Tuning a nanobody against bacterial Killer protein

The target, Killer protein: MIKSLKHKGLEEFFNSGSTRGIQAAHANKLRMQLAALDTATVIEDMNIPGYRLHPLKGDRKGLWSITVNGNWRVTFEFTDGNVYIVNYEDYH

The starting nanobody: QLQLVESGGGLVQAGGSMRLSCAASRNIDTFPVGWHRQAPGKQRELVAKIKDDRTGYADSVKGRFTISRDNTKNTVYLQMNSLKVEDTAVYYCAAFNLERQELYWGQGTQVTVSS

A model of the two together, with the target as the first chain:
Amino acid sequence: MIKSLKHKGLEEFFNSGSTRGIQAAHANKLRMQLAALDTATVIEDMNIPGYRLHPLKGDRKGLWSITVNGNWRVTFEFTDGNVYIVNYEDYH
Amino acid sequence: QLQLVESGGGLVQAGGSMRLSCAASRNIDTFPVGWHRQAPGKQRELVAKIKDDRTGYADSVKGRFTISRDNTKNTVYLQMNSLKVEDTAVYYCAAFNLERQELYWGQGTQVTVSS
């Protein structure tokens, strides 16, 4: 289950459905990605076509990344069926 | 399309037990399934989840609630034991077709726990 979010706008969207703090065009994709994260029991459950699941390296080792669209990512820590520090980031 | 129908809700005294059912209109063996609840004035929360034989629970229900599935009946259950007044809510089941990225909700069933 999702236990914590880092991004305040994504947290508001997760809790209330408000798109105020995210790009409105991402809302449907983010809703599905958050539902997938909330229901995943092992990290391989996130290996969904189009998500491009991969581990981060270096200073961000221990985090995973999935693609929202071309430049936008959701990143998270996954431990024992729980998801932590979920972030929503623009990679330029 | 997939339809989900919850049943088994009602009135129960605190300390009692209740079993909810979520019947699917077709096979959901490969779908993650979750039970959510929404109490008056509160946000909806996931309380139990199942995918394959793996389960997860919210801290507020851990040790009291058990999710299970019977794939021969396309049905997911929520066994609720040691019920508390704060468990009073509308309970929804949700099934997620991960491959198609489709999320399906039932209409909900009311659970009322009286002291």
């Amino acid at each position: 289950m999702i236990k914590s979010l880092k991004h305040k706008g994504l947290e508001e969207f997760f809790n209330s459905g408000s798109t105020r703090g995210i790009q409105a065009a991402h809302a449907n994709k983010l809703r599905m990605q958050l539902a997938a994260l909330d229901t995943a029991t092992v990290i391989e459950d996130m290996n969904i076509p189009g998500y491009r699941l991969h581990p981060l390296k270096g200073d961000r080792k221990g985090l995973w990344s999935i693609t929202v669209n071309g430049n936008w990512r959701v990143t998270f820590e996954f431990t024992d069926g729980n998801v932590y520090i979920v972030n929503y980031e623009d990679y330029h | 399309q997939l339809q989900l129908v919850e049943s088994g809700g009602g009135l129960v005294q605190a300390g009692g037990s209740m079993r909810l059912s979520c019947a699917a209109s077709r096979n959901i063996d490969t779908f993650p399934v979750g039970w959510h609840r929404q109490a008056p004035g509160k946000q909806r929360e996931l309380v139990a989840k199942i995918k394959d034989d793996r389960t997860g629970y919210a801290d507020s229900v851990k040790g009291r609630f058990t999710i299970s599935r019977d794939n021969t009946k396309n049905t997911v259950y929520l066994q609720m034991n040691s019920l508390k007044v704060e468990d009073t809510a509308v309970y929804y089941c949700a099934a997620f077709n991960l491959e198609r990225q489709e999320l399906y909700w039932g209409q909900g069933t009311q659970v009322t726990v009286s002291s």

The site combines helices and loops. The binder's CDR3 covers a largely nonpolar patch of target Met32, Ala35, Ala36 and Ile48. CDR2 meets the stretch from target Asp38 to Asp45, CDR1 touches target Thr39, and the framework reaches target Met1, Lys3 and Asn15. Numbering is sequential along each chain, not by an antibody scheme.

Every structure and binding effect here is a computed prediction, and none comes from experiment. Each trial is compared with the parent sequence, the best design so far.

Q: What does K51H+R54M, in CDR2, do?

A: It is predicted to diminish binding greatly. Binder Lys51 forms a salt bridge with target Asp45, and binder Arg54 lies against target Thr41 and Val42. The variant has no reliable placement. Removing positive charge near an aspartate is a plausible cause, but neither swap is tested alone.

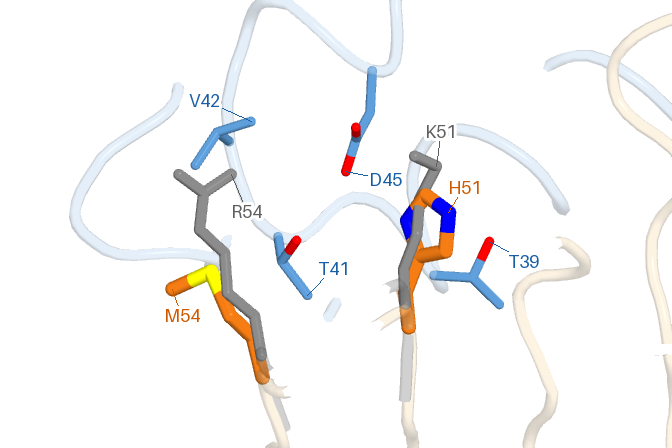
R54M and K51H, with old side chains gray, new ones orange, and target Thr39, Thr41, Val42 and Asp45 blue. Here and below, any dashes link polar atoms that lie close in one sampled model; the description keeps to bonds found in a majority of the models.

Q: How does L103F, in CDR3, fare?

A: It brings a predicted loss. The leucine touches target Met32, and the ring also reaches target Ala35 and Thr39. However, binder Phe96 loses target Ala35 and binder Gln101 loses target Met32, suggesting that the larger side chain crowds its neighbors.

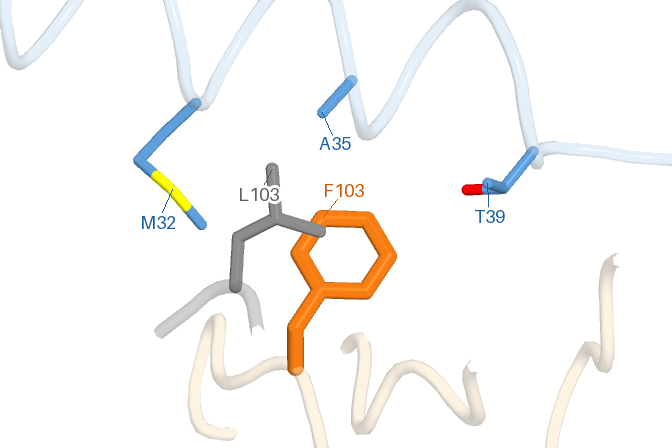
L103F beside target Met32, Ala35 and Thr39.

Q: What about P32Q+R54A, spanning CDR1 and CDR2?

A: The pair is computed to be strongly unfavorable. A longer, polar residue replaces the proline resting on target Thr39, while alanine lacks the arginine's reach toward target Thr41 and Val42. Either could matter, and no trustworthy complex emerges to inspect.

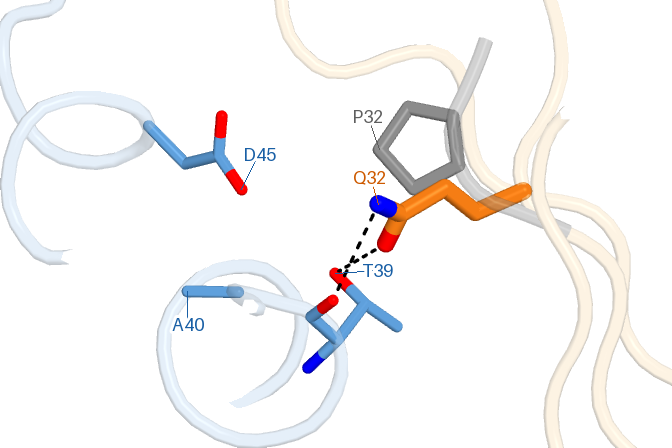
P32Q with target Thr39, Ala40 and Asp45.

Q: What follows from L98R, in CDR3?

A: This swap is predicted to boost binding, and it enters the parent sequence. Arginine keeps the leucine's contact with target Ile48 and extends to target Asp45, hydrogen bonding to its backbone. That polar reach may outweigh the hydrogen bond lost between binder Gln43 and target Asn15.

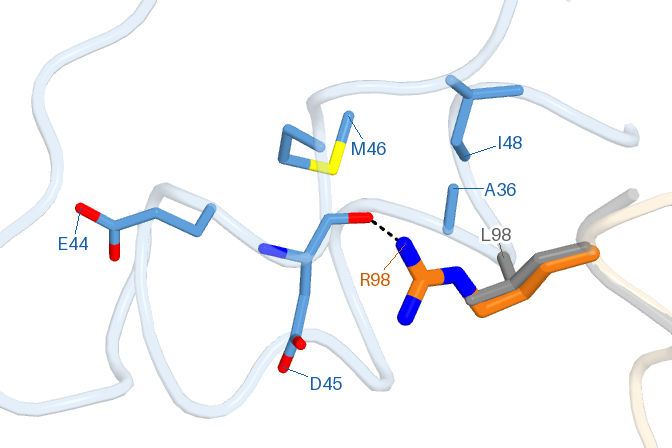
L98R among target Glu44, Asp45, Met46 and Ile48.

Q: Where does K49L+F96A+R98K lead?

A: To a large predicted loss, with no dependable binding mode. In CDR2, Lys49 hydrogen bonds to the backbone of target Asp38, Ala40 and Gly81, which a leucine side chain cannot do. Alanine also removes the Phe96 ring from the target's nonpolar patch, and lysine shortens binder position 98, so the blame cannot be assigned.

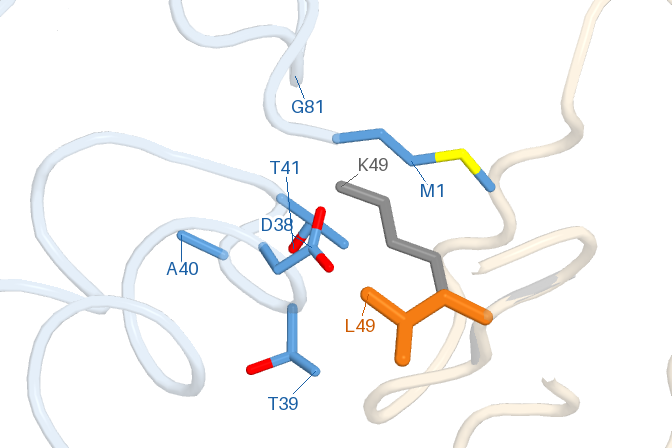
K49L laid onto the parent's pose, near target Asp38, Ala40 and Gly81.

Q: And K51R by itself?

A: Predicted affinity is much lower. Arginine, like the lysine it replaces, rests against target Asp45 and forms a salt bridge with it. The contacts do not explain the drop.

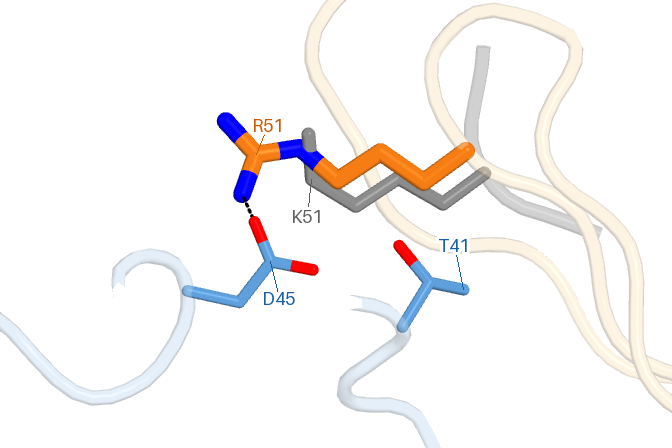
K51R beside target Thr41 and Asp45.

Q: What happens with K49Y+F96W+R98I?

A: It underperforms badly in silico and cannot be placed with confidence. Bulkier rings arrive at binder positions 49 and 96, and isoleucine cannot supply the arginine's hydrogen bond to target Asp45. Poor fit and lost polar contacts may both contribute.

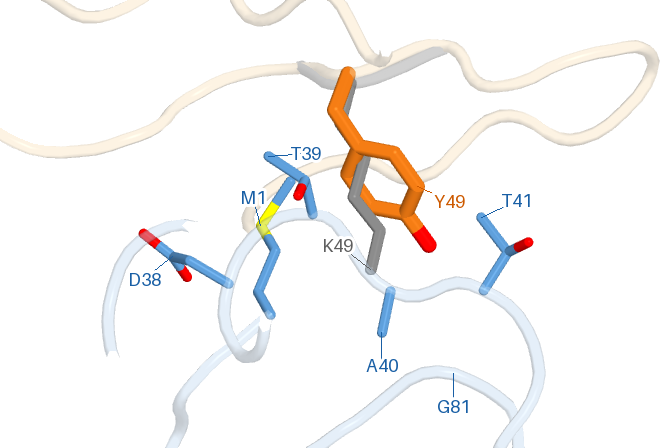
K49Y overlaid on the parent's pose, with target Met1, Asp38, Ala40 and Gly81.

Q: How does Y57V+R98T, in CDR2 and CDR3, compare?

A: It is a predicted gain, and both swaps join the parent sequence. Binder Tyr57 only grazes target Met1 and Lys3, and valine just brushes that methionine. Threonine retains target Ile48 but gives up target Asp45. Binder Lys51 also loses its salt bridge, while binder Lys49 picks up target Thr41. These contacts offer no clear reason for the gain, and neither swap can claim it alone.

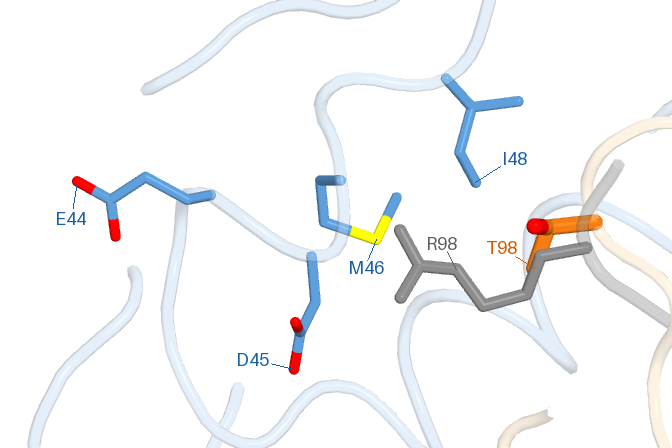
R98T with target Glu44, Asp45, Met46 and Ile48.

Q: What is the effect of V57Y+F96K+E102V?

A: The set is computed to be highly unfavorable, leaving the binding mode uncertain. Binder Val57 and Glu102 hardly meet the target, whereas Phe96 sits against target Met32 and Ala36. Putting a charge on that nonpolar surface is the likeliest problem, though it is not isolated.

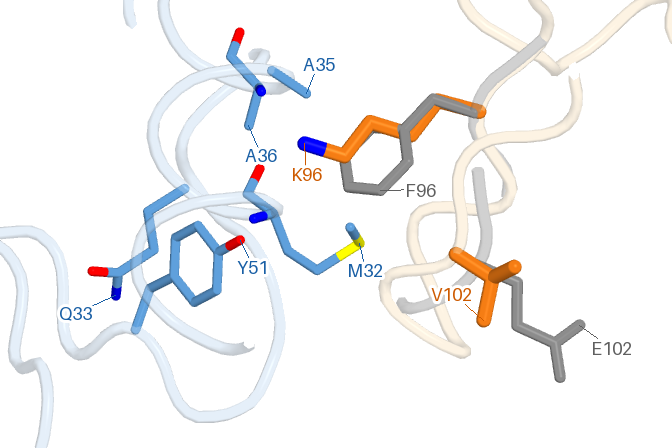
F96K and E102V laid onto the parent's pose, near target Met32, Ala35 and Ala36.

Q: And V57W+F96L+E102V, at the same positions?

A: Predicted affinity is far lower. Binder positions 57 and 102 stay marginal. Leucine keeps target Ala36 but loses target Met32, and binder Gln101 loses both its contact with that methionine and its hydrogen bond to target Tyr51. This suggests that being nonpolar is not enough at position 96, and that shape matters too.

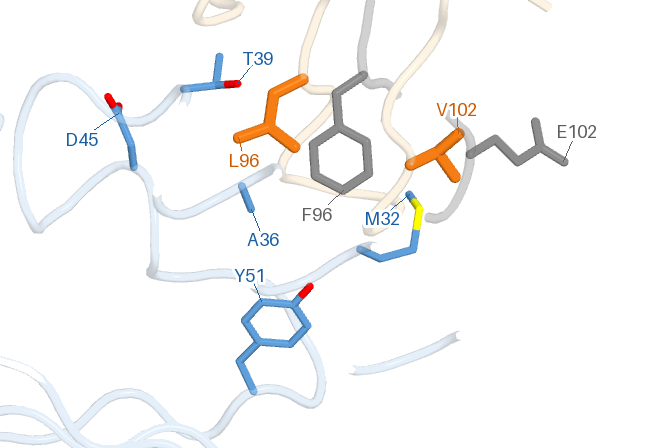
F96L and E102V with target Met32, Ala36 and Tyr51.

Q: What does K49Y+V57F+F96Y do?

A: It is predicted to diminish binding sharply, and no convincing complex forms. Tyrosine at binder position 49 removes the amine that bonds to the target backbone, while at 96 it adds a hydroxyl where the parent meets nonpolar target Met32 and Ala36. Either could be costly, as could the added bulk at 57.

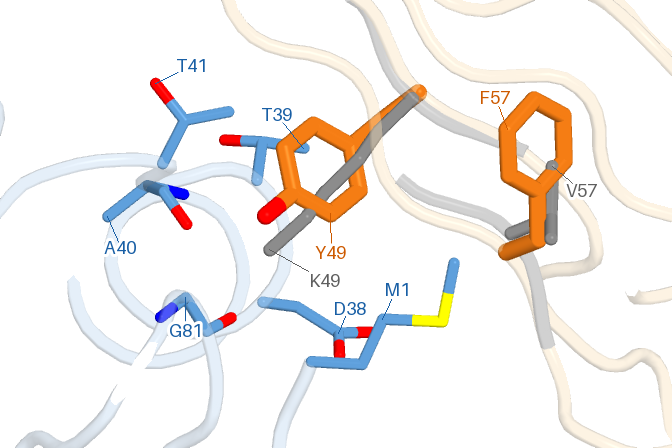
K49Y and V57F overlaid on the parent's pose, with target Met1, Asp38, Ala40 and Gly81.

Q: How does V57Y+N97D+T98L turn out?

A: As a large predicted loss. Binder Tyr57 skims target Met1, position 97 has no lasting target contact before or after, and leucine only grazes target Ile48, which threonine holds more closely. Binder Lys49 also loses target Thr41. Looser packing may contribute, and binder Lys51 regaining its salt bridge does not rescue the variant.

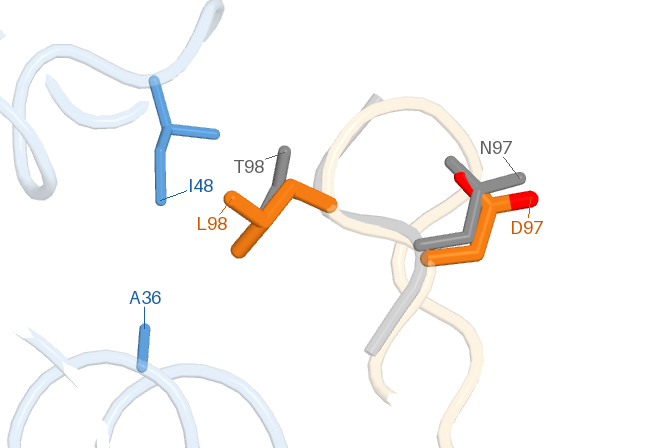
T98L and N97D near target Ala36 and Ile48.

Q: What comes of K51R+T98P+E99L?

A: It underperforms by a wide margin in silico. Arginine makes a salt bridge to target Asp45, which the parent's lysine scarcely reaches, and proline keeps target Ile48. Binder position 99 has no steady contact as either residue. Nothing in these contacts accounts for the loss.

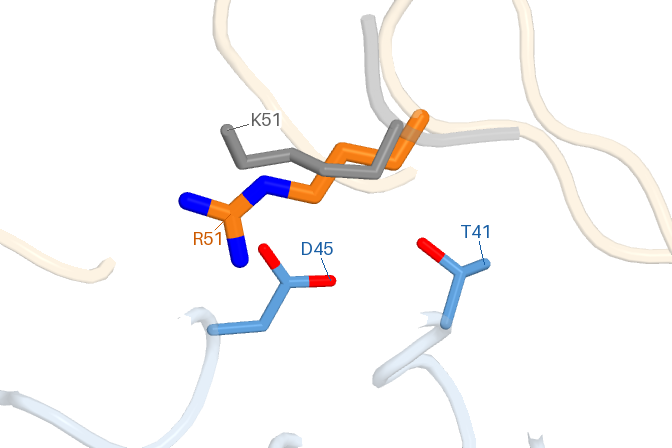
K51R with target Thr41 and Asp45.

Q: What about A58Y+T98W, in CDR2 and CDR3?

A: The pair is computed to be very unfavorable. Binder Ala58 lightly touches target Met1, and binder Thr98 rests on target Ile48. Large rings may not fit in these places, but without a reliable structure that remains an inference.

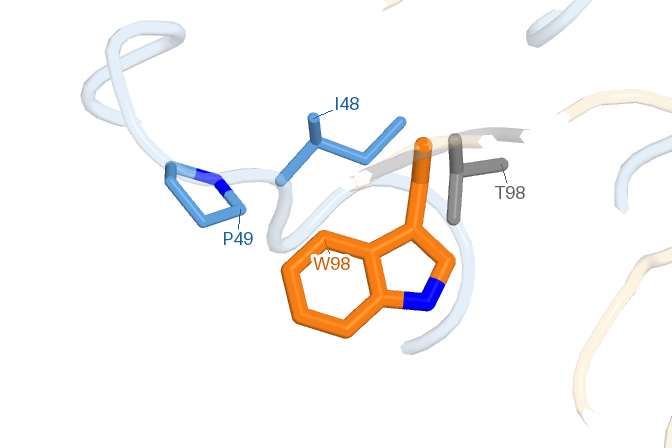
T98W beside target Ile48 and Pro49.

Q: How does T98I+E102Y fare?

A: Predicted affinity is much lower. Isoleucine still meets target Ile48, tyrosine skims target Met32 as the glutamate does, and binder Lys51 gains contact with target Asp45. The size of the loss is unexplained by such modest changes.

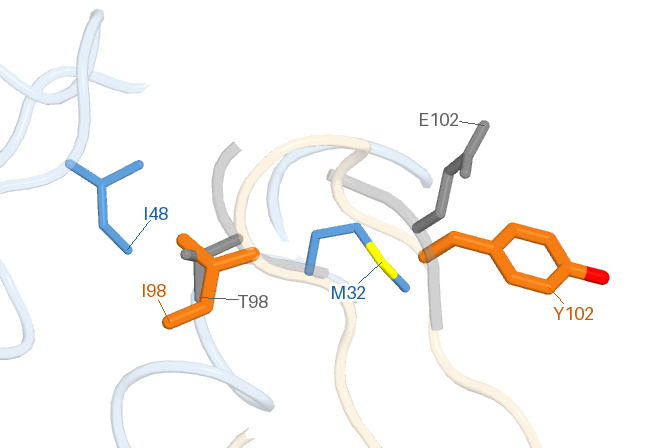
T98I and E102Y with target Met32 and Ile48.

Q: What comes of P32A+K51R+T98P?

A: It outperforms the parent sequence in silico, and all three swaps carry forward. Alanine keeps target Thr39, and proline keeps target Ile48. Arginine engages target Asp45 through packing, a salt bridge and a backbone hydrogen bond absent from the earlier K51R variants. Ala32 may help it settle there. However, this design differs from K51R+T98P+E99L in retaining binder Glu99 as well, so alanine cannot take sole credit.

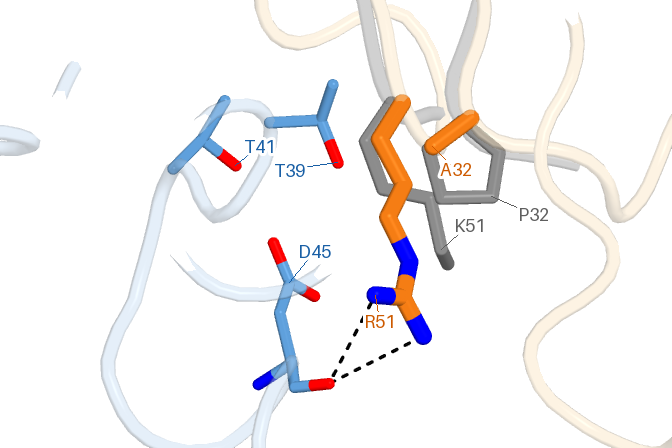
K51R and P32A near target Thr39, Thr41 and Asp45.

Q: What does K49E, in CDR2, do?

A: It produces a large predicted loss and is not kept. Glutamate retains only target Met1, losing the lysine's backbone hydrogen bonds and its contact with target Thr39 and Thr41. The nanobody shifts, binder Phe96 leaves target Met32, and binder Arg51 loses its backbone bond. A carboxylate cannot donate hydrogen bonds to carbonyl oxygens, so this single swap suggests that Lys49 anchors the arrangement.

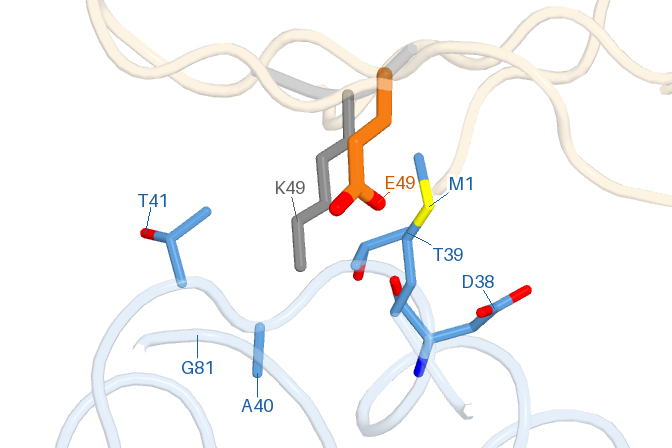
K49E among target Met1, Asp38, Thr39, Ala40, Thr41 and Gly81.

The best design overall carries P32A+K51R+Y57V+L98P, with a confidently modelled interface and far higher predicted affinity than the start.

Its sequence: QLQLVESGGGLVQAGGSMRLSCAASRNIDTFAVGWHRQAPGKQRELVAKIRDDRTGVADSVKGRFTISRDNTKNTVYLQMNSLKVEDTAVYYCAAFNPERQELYWGQGTQVTVSS

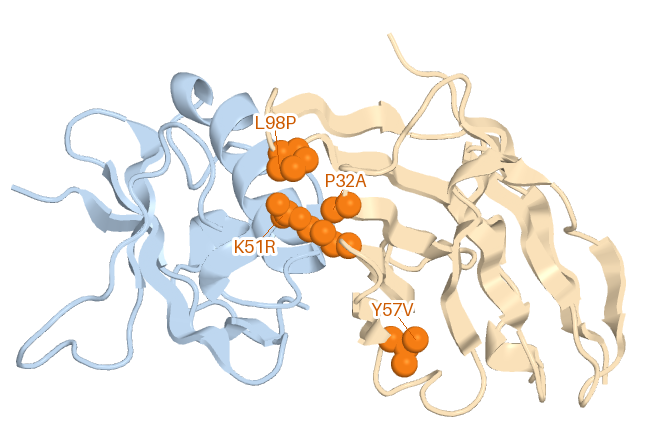
The final complex, with the target pale blue, the binder pale orange, and side chains that differ from the start as orange spheres.

The predictions favor a binder that pairs positive CDR2 side chains with nonpolar CDR3 packing. Lys49 supplies an amine to the backbone of target Asp38, Ala40 and Gly81, and every variant replacing it fares far worse. Arg51 and Arg54 both form salt bridges with target Asp45 in the final model, perhaps offsetting the nearby like charge of binder Asp52. Arg51 depends on context, appearing in a predicted gain only with Ala32 and Pro98 together.

In CDR3, the predictions favor Phe96 and Leu103 over the target helix bearing Met32 and Ala35, with Gln101 hydrogen bonding to target Tyr51. Position 98 touches target Ile48 in every parent sequence, as leucine, arginine, threonine or proline, although that contact alone guarantees nothing. Around this core, compact Ala32 meets target Thr39, framework Leu46 covers target Met1 and Asp38, and framework Asp59 pairs with target Lys3.

The predictions argue against an acid at binder position 49 or phenylalanine at 103. Less directly, since those swaps come in groups, they discourage replacing Phe96 or Arg54 and adding large rings at 57, 58, 98 or 102. An added contact or a conservative swap still needs judging in the sequence that surrounds it.